A minibinder against Corynebacterium AhpD

A cysteine, the second of a CxxC motif, lay in the site studied here on Corynebacterium alkyl hydroperoxide reductase AhpD. The binder was a helical protein of 68 residues. All structures, and all gains, losses and ties in binding, were computational estimates rather than measurements.

Target sequence: MENPKLRDLKQRIPHYAKSQQRNLEVLLNSSVLTPQQKWGCLLVSAALSKNAYLLKTIDAQSQKFLSDTAKEAALACIATMTLNNCGFRAKHWLGTDFEDVRFGLRNTVDLKPGISQADYEVWAIAASAINGCEQCIQAHSQTGQDEGLKIEQLWEAVKIASVISSLAQILHVHEVIDN

Starting binder sequence: MSESEELFEKLKDLFVEIGDLDDDEAVKLVAEIVGEKATEEEIREFVKKMWNSPNMTHAIRQFIKKIA

Predicted complex (target, then binder):
């Protein structure tokens, strides 16, 4: 059963974002990802999109689909991927003078996320899409494929990231301008 | 179960524990795990890659595939 908060959120989507409302419905009903993959991806995407209302809504609905362990892994993913997406993006942008400079920051969650590697990689791809790191998203796509994910599943992570980041922005804009 | 999967888990565990050690120490520890399957030069190259890879899990799999 759909959580009342999610129903309320859908009713708040403004008319000029009607396509995003439909995109959200399609993603919520899709079986391309497992429930844990999908809801961890939604939660990570909502968190990184920095909209408190959206995050609280997704968190409430996700409780049916995420064990305590999976939620902890999703929170760790947010922290780890924010660090990595910033650091590796900047290292790449600094250019070839920095190619051999040792990264020098710990990344152990990526090696042992506490849940299946495949599920973590779905979430890390979404995080990398939102934070914006070319090398990171390519790296996590490759690890996801090593762990058995199909291209369609990897793309679904990107679709979730895209829709959630769009909704986060427009719900914030609507709240500020129309209230 | 497989020798490759056992090496994969051991190398993952190693890099979770050691973090950013100097190259010589990390090379020594990797050598203890892989033994004669890899030369010191191959191990050193792998360690250097691990320090700079946004894709550590893939780097481990590629290394194991190379030395298999």
């Amino acid at each position: 059963m759909e959580n009342p908060k999610l129903r309320d959120l859908k009713q708040r989507i403004p008319h000029y974002a009607k396509s995003q409302q439909r995109n959200l419905e399609v993603l919520l009903n899709s079986s391309v990802l497992t429930p844990q993959q999908k809801w961890g991806c939604l939660l990570v995407s909502a968190a990184l999109s920095k909209n408190a209302y959206l995050l609280k809504t997704i968190d409430a609905q996700s409780q049916k689909f995420l064990s305590d362990t999976a939620k902890e892994a999703a929170l760790a993913c947010i922290a780890t991927m924010t660090l990595n997406n910033c650091g590796f993006r900047a290292k790449h942008w600094l250019g070839t003078d920095f190619e051999d400079v040792r990264f020098g920051l710990r990344n152990t969650v990526d090696l042992k996320p506490g849940i299946s590697q495949a599920d973590y990689e779905v979430w890390a791809i979404a995080a990398s899409a939102i934070n914006g790191c070319e090398q990171c998203i390519q790296a996590h796509s490759q690890t996801g494929q090593d762990e058995g994910l199909k291209i369609e599943q990897l793309w679904e992570a990107v679709k979730i990231a895209s829709v959630i980041s769009s909704l986060a922005q427009i719900l914030h804009v609507h709240e500020v301008i129309d209230n | 179960m497989s020798e490759s999967e056992e090496l994969f888990e051991k190398l993952k565990d190693l890099f979770v524990e050691i973090g950013d050690l100097d190259d010589d120490e990390a090379v020594k520890l990797v050598a203890e795990i892989v033994g004669e399957k890899a030369t010191e030069e191959e191990i050193r190259e792998f360690v250097k890659k691990m320090w700079n890879s946004p894709n550590m899990t893939h780097a481990i799999r590629q290394f194991i595939k190379k030395i298999a």

Trial 1. The binder changes were D to P at position 22, which grazed target R102, and N to R at position 55, which rested on target A139 and hydrogen-bonded to T143. The resulting complex showed impaired predicted binding. Proline still grazed R102, while arginine kept A139 but lost the hydrogen bond, a plausible cost. Neither change was kept.

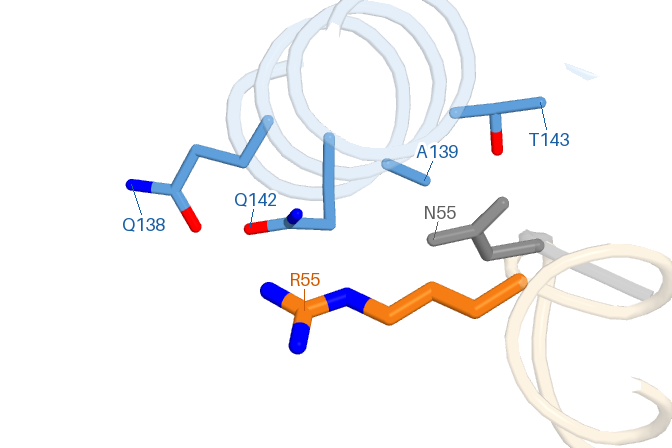
N to R at position 55 beside target A139 and T143, with the old side chain gray, the new one orange and target residues blue. Here and below, any dashes link polar atoms that lie close in one sampled model; the description keeps to bonds found in a majority of the models.

Trial 2. V to A at position 16 accompanied M to N at position 56. The valine had packed against target T108, L111 and K112, and the methionine against N107 and L111. The pair weakened predicted binding and was dropped. Alanine no longer reached T108 or L111, and asparagine lost N107, suggesting that poorer nonpolar coverage of this target loop was costly.

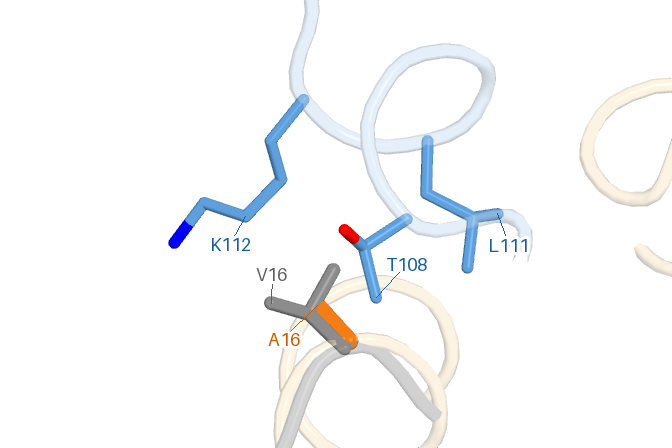
V to A at position 16, with target T108, L111 and K112.

Trial 3. D to E at position 22, near target R102, came with P to I at position 54, a loop residue lying against target F88 and A139. The binder ended up binding about as well as before in the model, and neither change was retained. Glutamate remained peripheral. Isoleucine added contact with target Q135 and C136, so this patch apparently tolerated an aliphatic replacement.

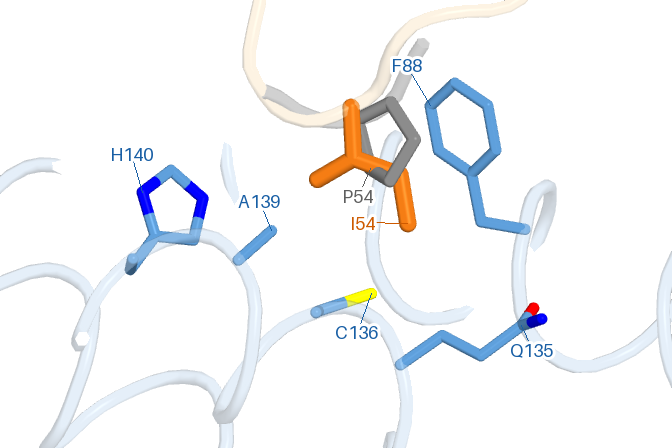
P to I at position 54, with target F88, Q135, C136 and A139.

Trial 4. N to S at position 55 was paired with H to L at position 58. The asparagine had contacted target A139 and T143, while the histidine lay against Q142 and hydrogen-bonded to D146. What these changes produced was tighter predicted binding, and the variant became the best design so far. Serine preserved the T143 hydrogen bond, and leucine covered A139 and Q142. The backbones of binder P54 and M56 gained hydrogen bonds to target H140 and D110, respectively. A smaller polar residue beside a nonpolar one may have let the loop sit closer, although neither was tested alone.

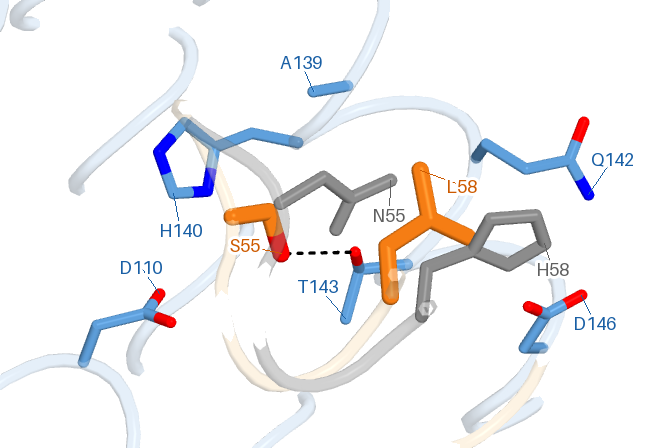
N to S at position 55 and H to L at position 58, with target A139, Q142, T143 and D146.

Trial 5. The changes were S to T at position 55, the hydrogen-bond partner of target T143, and R to A at position 61, which formed a salt bridge with target E147. Engagement with the target likely faded, according to the model, and both were discarded. Threonine touched A139 and H140 without bonding to T143, alanine made no lasting contact, and binder P54 lost its bond to H140. Either the added branch or the missing charge could have been responsible.

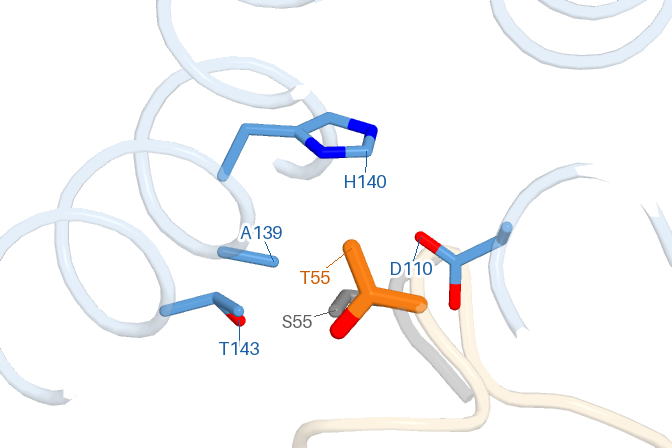
S to T at position 55, with target A139, H140 and T143.

Trial 6. S to V at position 53, which brushed target F88, was combined with P to H at position 54, by then nestled against target F88, Q135 and C136. According to the prediction, the variant bound far worse than the best design so far, and it was rejected. Valine stayed marginal, while histidine kept the proline's contacts and added a hydrogen bond to Q135. The contacts did not explain the drop, though altered loop geometry might have.

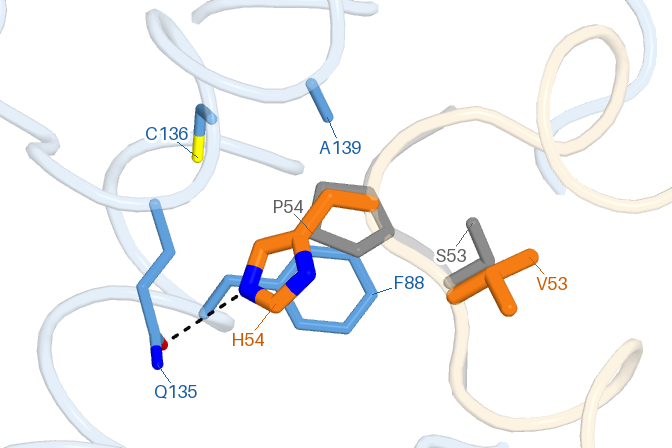
P to H at position 54 and S to V at position 53, with target F88, Q135 and C136.

Trial 7. G to S at position 19, barely in reach of target R102 and R106, accompanied S to R at position 55, next to target A139 and T143. Following these changes, the complex showed impaired predicted binding, so neither was kept. Serine 19 hydrogen-bonded to both target arginines, and the new arginine formed salt bridges with target D110 and E121. However, the bonds to T143 and H140 disappeared, suggesting that new charge pairs could not replace the close fit of the loop.

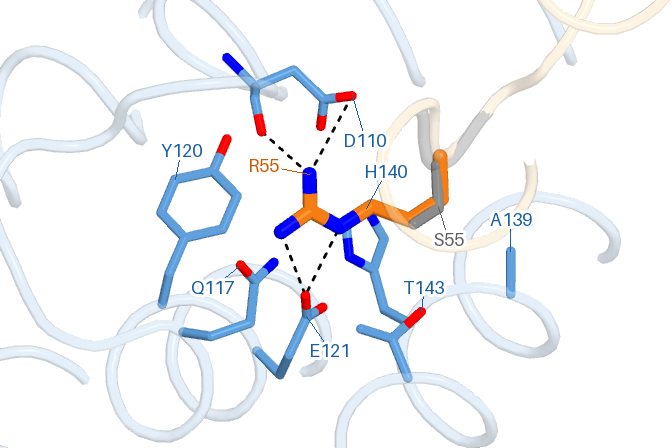
S to R at position 55, with target D110, Y120, E121 and H140.

Trial 8. P to F at position 54 and S to G at position 55 replaced the residues facing target F88, Q135 and C136, and target A139 and T143, respectively. The pair greatly weakened predicted binding and was dropped. Phenylalanine kept the packing and reached A139, but the hydrogen bonds to H140, T143 and, from binder M56, D110 were lost. Exchanging rigid proline and adding flexible glycine may have loosened the loop.

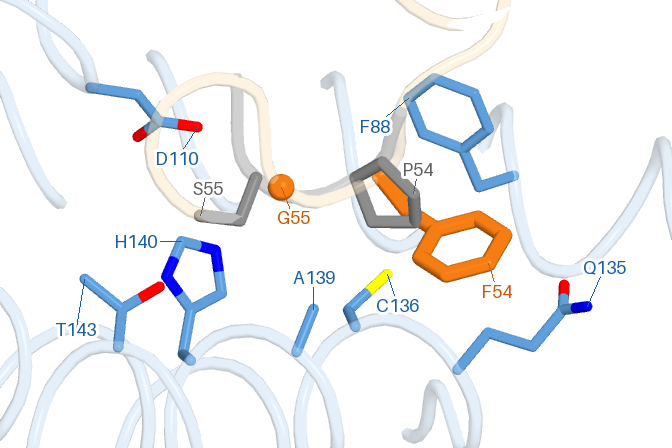
P to F at position 54 and S to G at position 55, with target F88, C136, H140 and T143.

Trial 9. The same residues, with the same contacts, underwent P to V at position 54 and S to E at position 55. The binder ended up with far poorer predicted binding, and the changes were discarded. Valine preserved the packing but not the H140 bond. Glutamate still bonded to T143 yet sat near target D110 and E121. Because isoleucine had been tolerated at position 54, repulsion among these acids seemed the likelier cause.

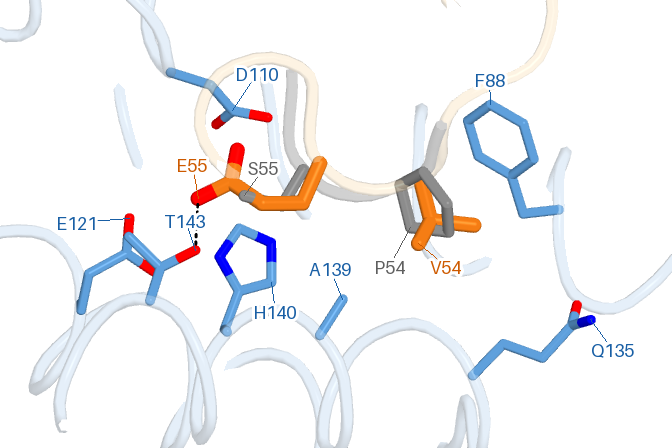
P to V at position 54 and S to E at position 55, with target F88, D110, E121 and T143.

Trial 10. L to D at position 21, whose backbone hydrogen-bonded to target R102, came with D to E at position 23, which skimmed the same arginine. The result was essentially unaltered predicted binding, and neither was adopted. Both new residues lacked stable target contacts, but the backbone of binder D20 bonded to R102 instead, perhaps compensating.

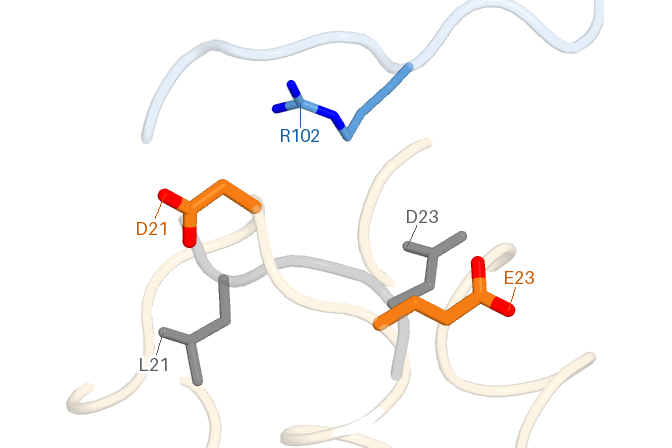
L to D at position 21 and D to E at position 23, with target R102.

Trial 11. K to S at position 12, which leaned on target L111, was paired with G to L at position 19, at the fringe of target R102 and R106. Modelled engagement with the target likely remained steady, and the pair was set aside. Serine largely withdrew from L111, while leucine lay against R106 and bonded to R102 through its backbone. The effects may have been small or offsetting.

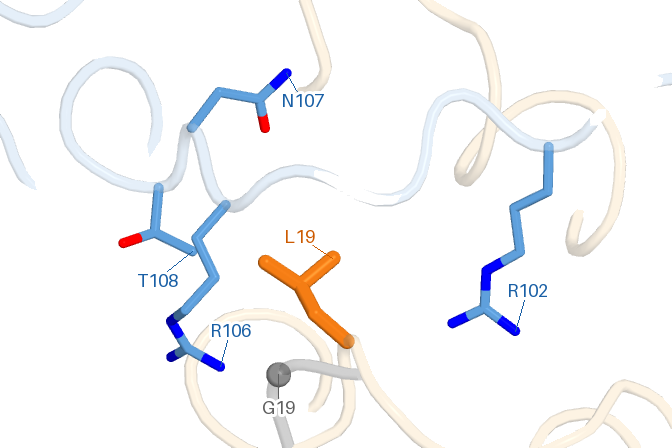
G to L at position 19, with target R102 and R106.

Trial 12. The changes were K to R at position 12, against target L111, and D to S at position 23, in faint contact with target R102. The variant was predicted to bind much like the best design so far and did not replace it. Arginine retained L111 but approached the like charge of target K112, and serine stayed peripheral. A new salt bridge between binder K48 and target D100 brought no evident net benefit.

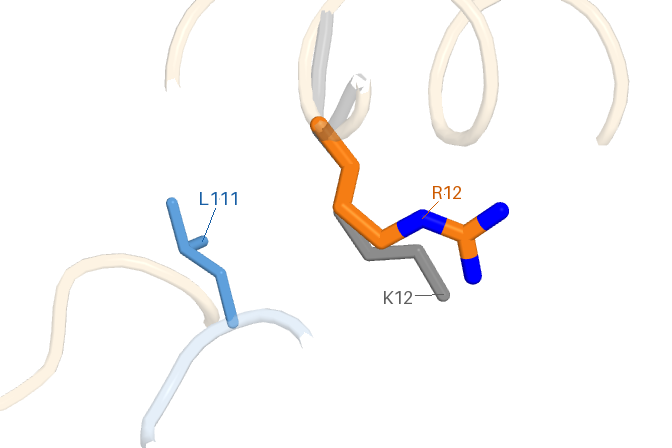
K to R at position 12, with target L111.

Trial 13. L to D at position 21, the backbone partner of target R102, accompanied M to R at position 56, which packed against target N107 and L111. The complex showed roughly unchanged predicted binding, and neither change was kept. Binder D20 again took over the R102 bond. Arginine maintained the L111 packing and backbone bond to D110 and hydrogen-bonded to the N107 backbone, its long stem probably standing in for methionine.

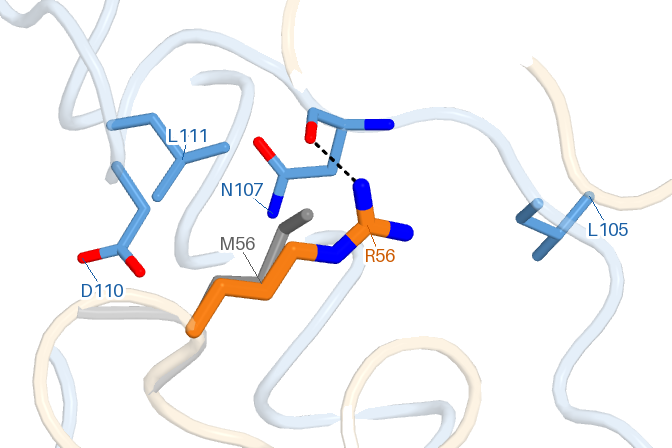
M to R at position 56, with target N107, D110 and L111.

Trial 14. F to S at position 15, lightly touching target T108 and L111, was combined with P to R at position 54, against target F88, Q135 and C136. Together they sharply weakened predicted binding and were rejected. Arginine kept the local contacts and bonded to Q135, and serine stayed marginal, but binder V16, L21 and W51 lost backbone bonds to target R106, R102 and F103. Removing the phenylalanine may have disturbed the binder's core, or arginine may have displaced its loop.

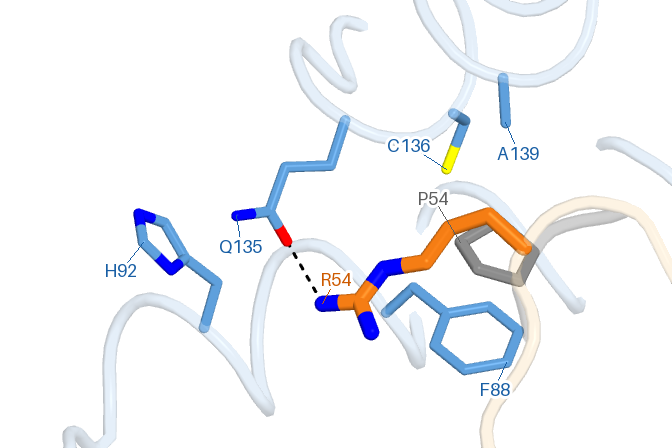
P to R at position 54, with target F88, Q135 and C136.

Trial 15. F to L at position 8, which had no persistent target contact, came with T to V at position 57, which hydrogen-bonded to the target D110 backbone and packed against Q117 and T143. The binder ended up binding better in the prediction, and both changes were kept. Leucine only grazed target E147. Valine gave up the hydrogen bond and settled against L111 and T143, while binder K12 moved from L111 to bond with Q117. Nonpolar packing by valine was a plausible cause, but its contribution was not isolated.

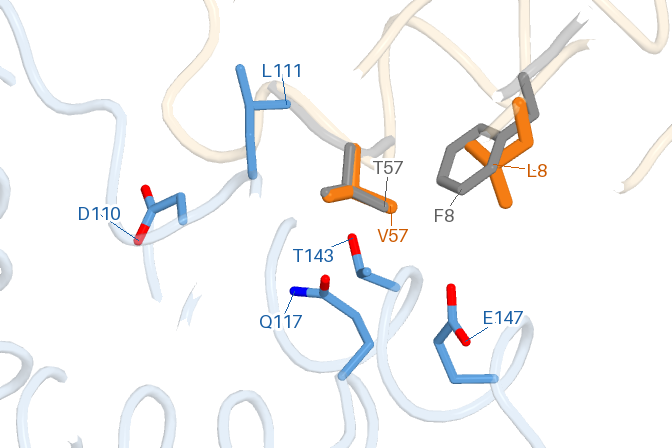
T to V at position 57 and F to L at position 8, with target L111, T143 and E147.

The best design overall combined the changes of trials 4 and 15. It had a confidently modelled interface and was predicted to bind far better than the starting design.

Final binder sequence: MSESEELLEKLKDLFVEIGDLDDDEAVKLVAEIVGEKATEEEIREFVKKMWNSPSMVLAIRQFIKKIA

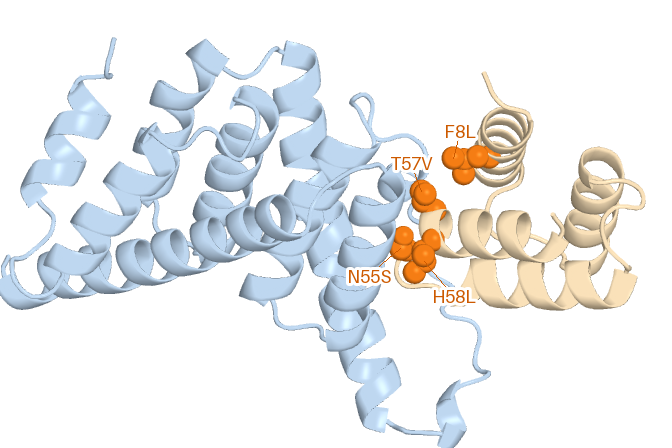
The final complex, with the target pale blue, the binder pale orange and side chains differing from the start as orange spheres.

The predictions favored an interface centered on binder positions 54 to 58. Proline suited position 54, against target F88, Q135 and C136, with its backbone bonded to H140; isoleucine was also tolerated. Position 55 favored a small, unbranched polar residue bonding to target T143. Target L111, T143 and A139 were best served by nonpolar side chains: valine at 16, methionine or another long side chain at 56, valine at 57 and leucine at 58. Around these, the favored design paired binder D13 with target K112, binder D20 and D23 with target R102, and binder R61 with target E147, although substitutions at 12 and 21 to 23 often mattered little.

With the caveat that every change was tested in a pair, the predictions argued against aromatic or basic residues at 54, against charge, branching or glycine at 55, and against shrinking the side chains at 15, 16, 56 and 61. Extra hydrogen bonds or salt bridges did not by themselves signal better predicted binding.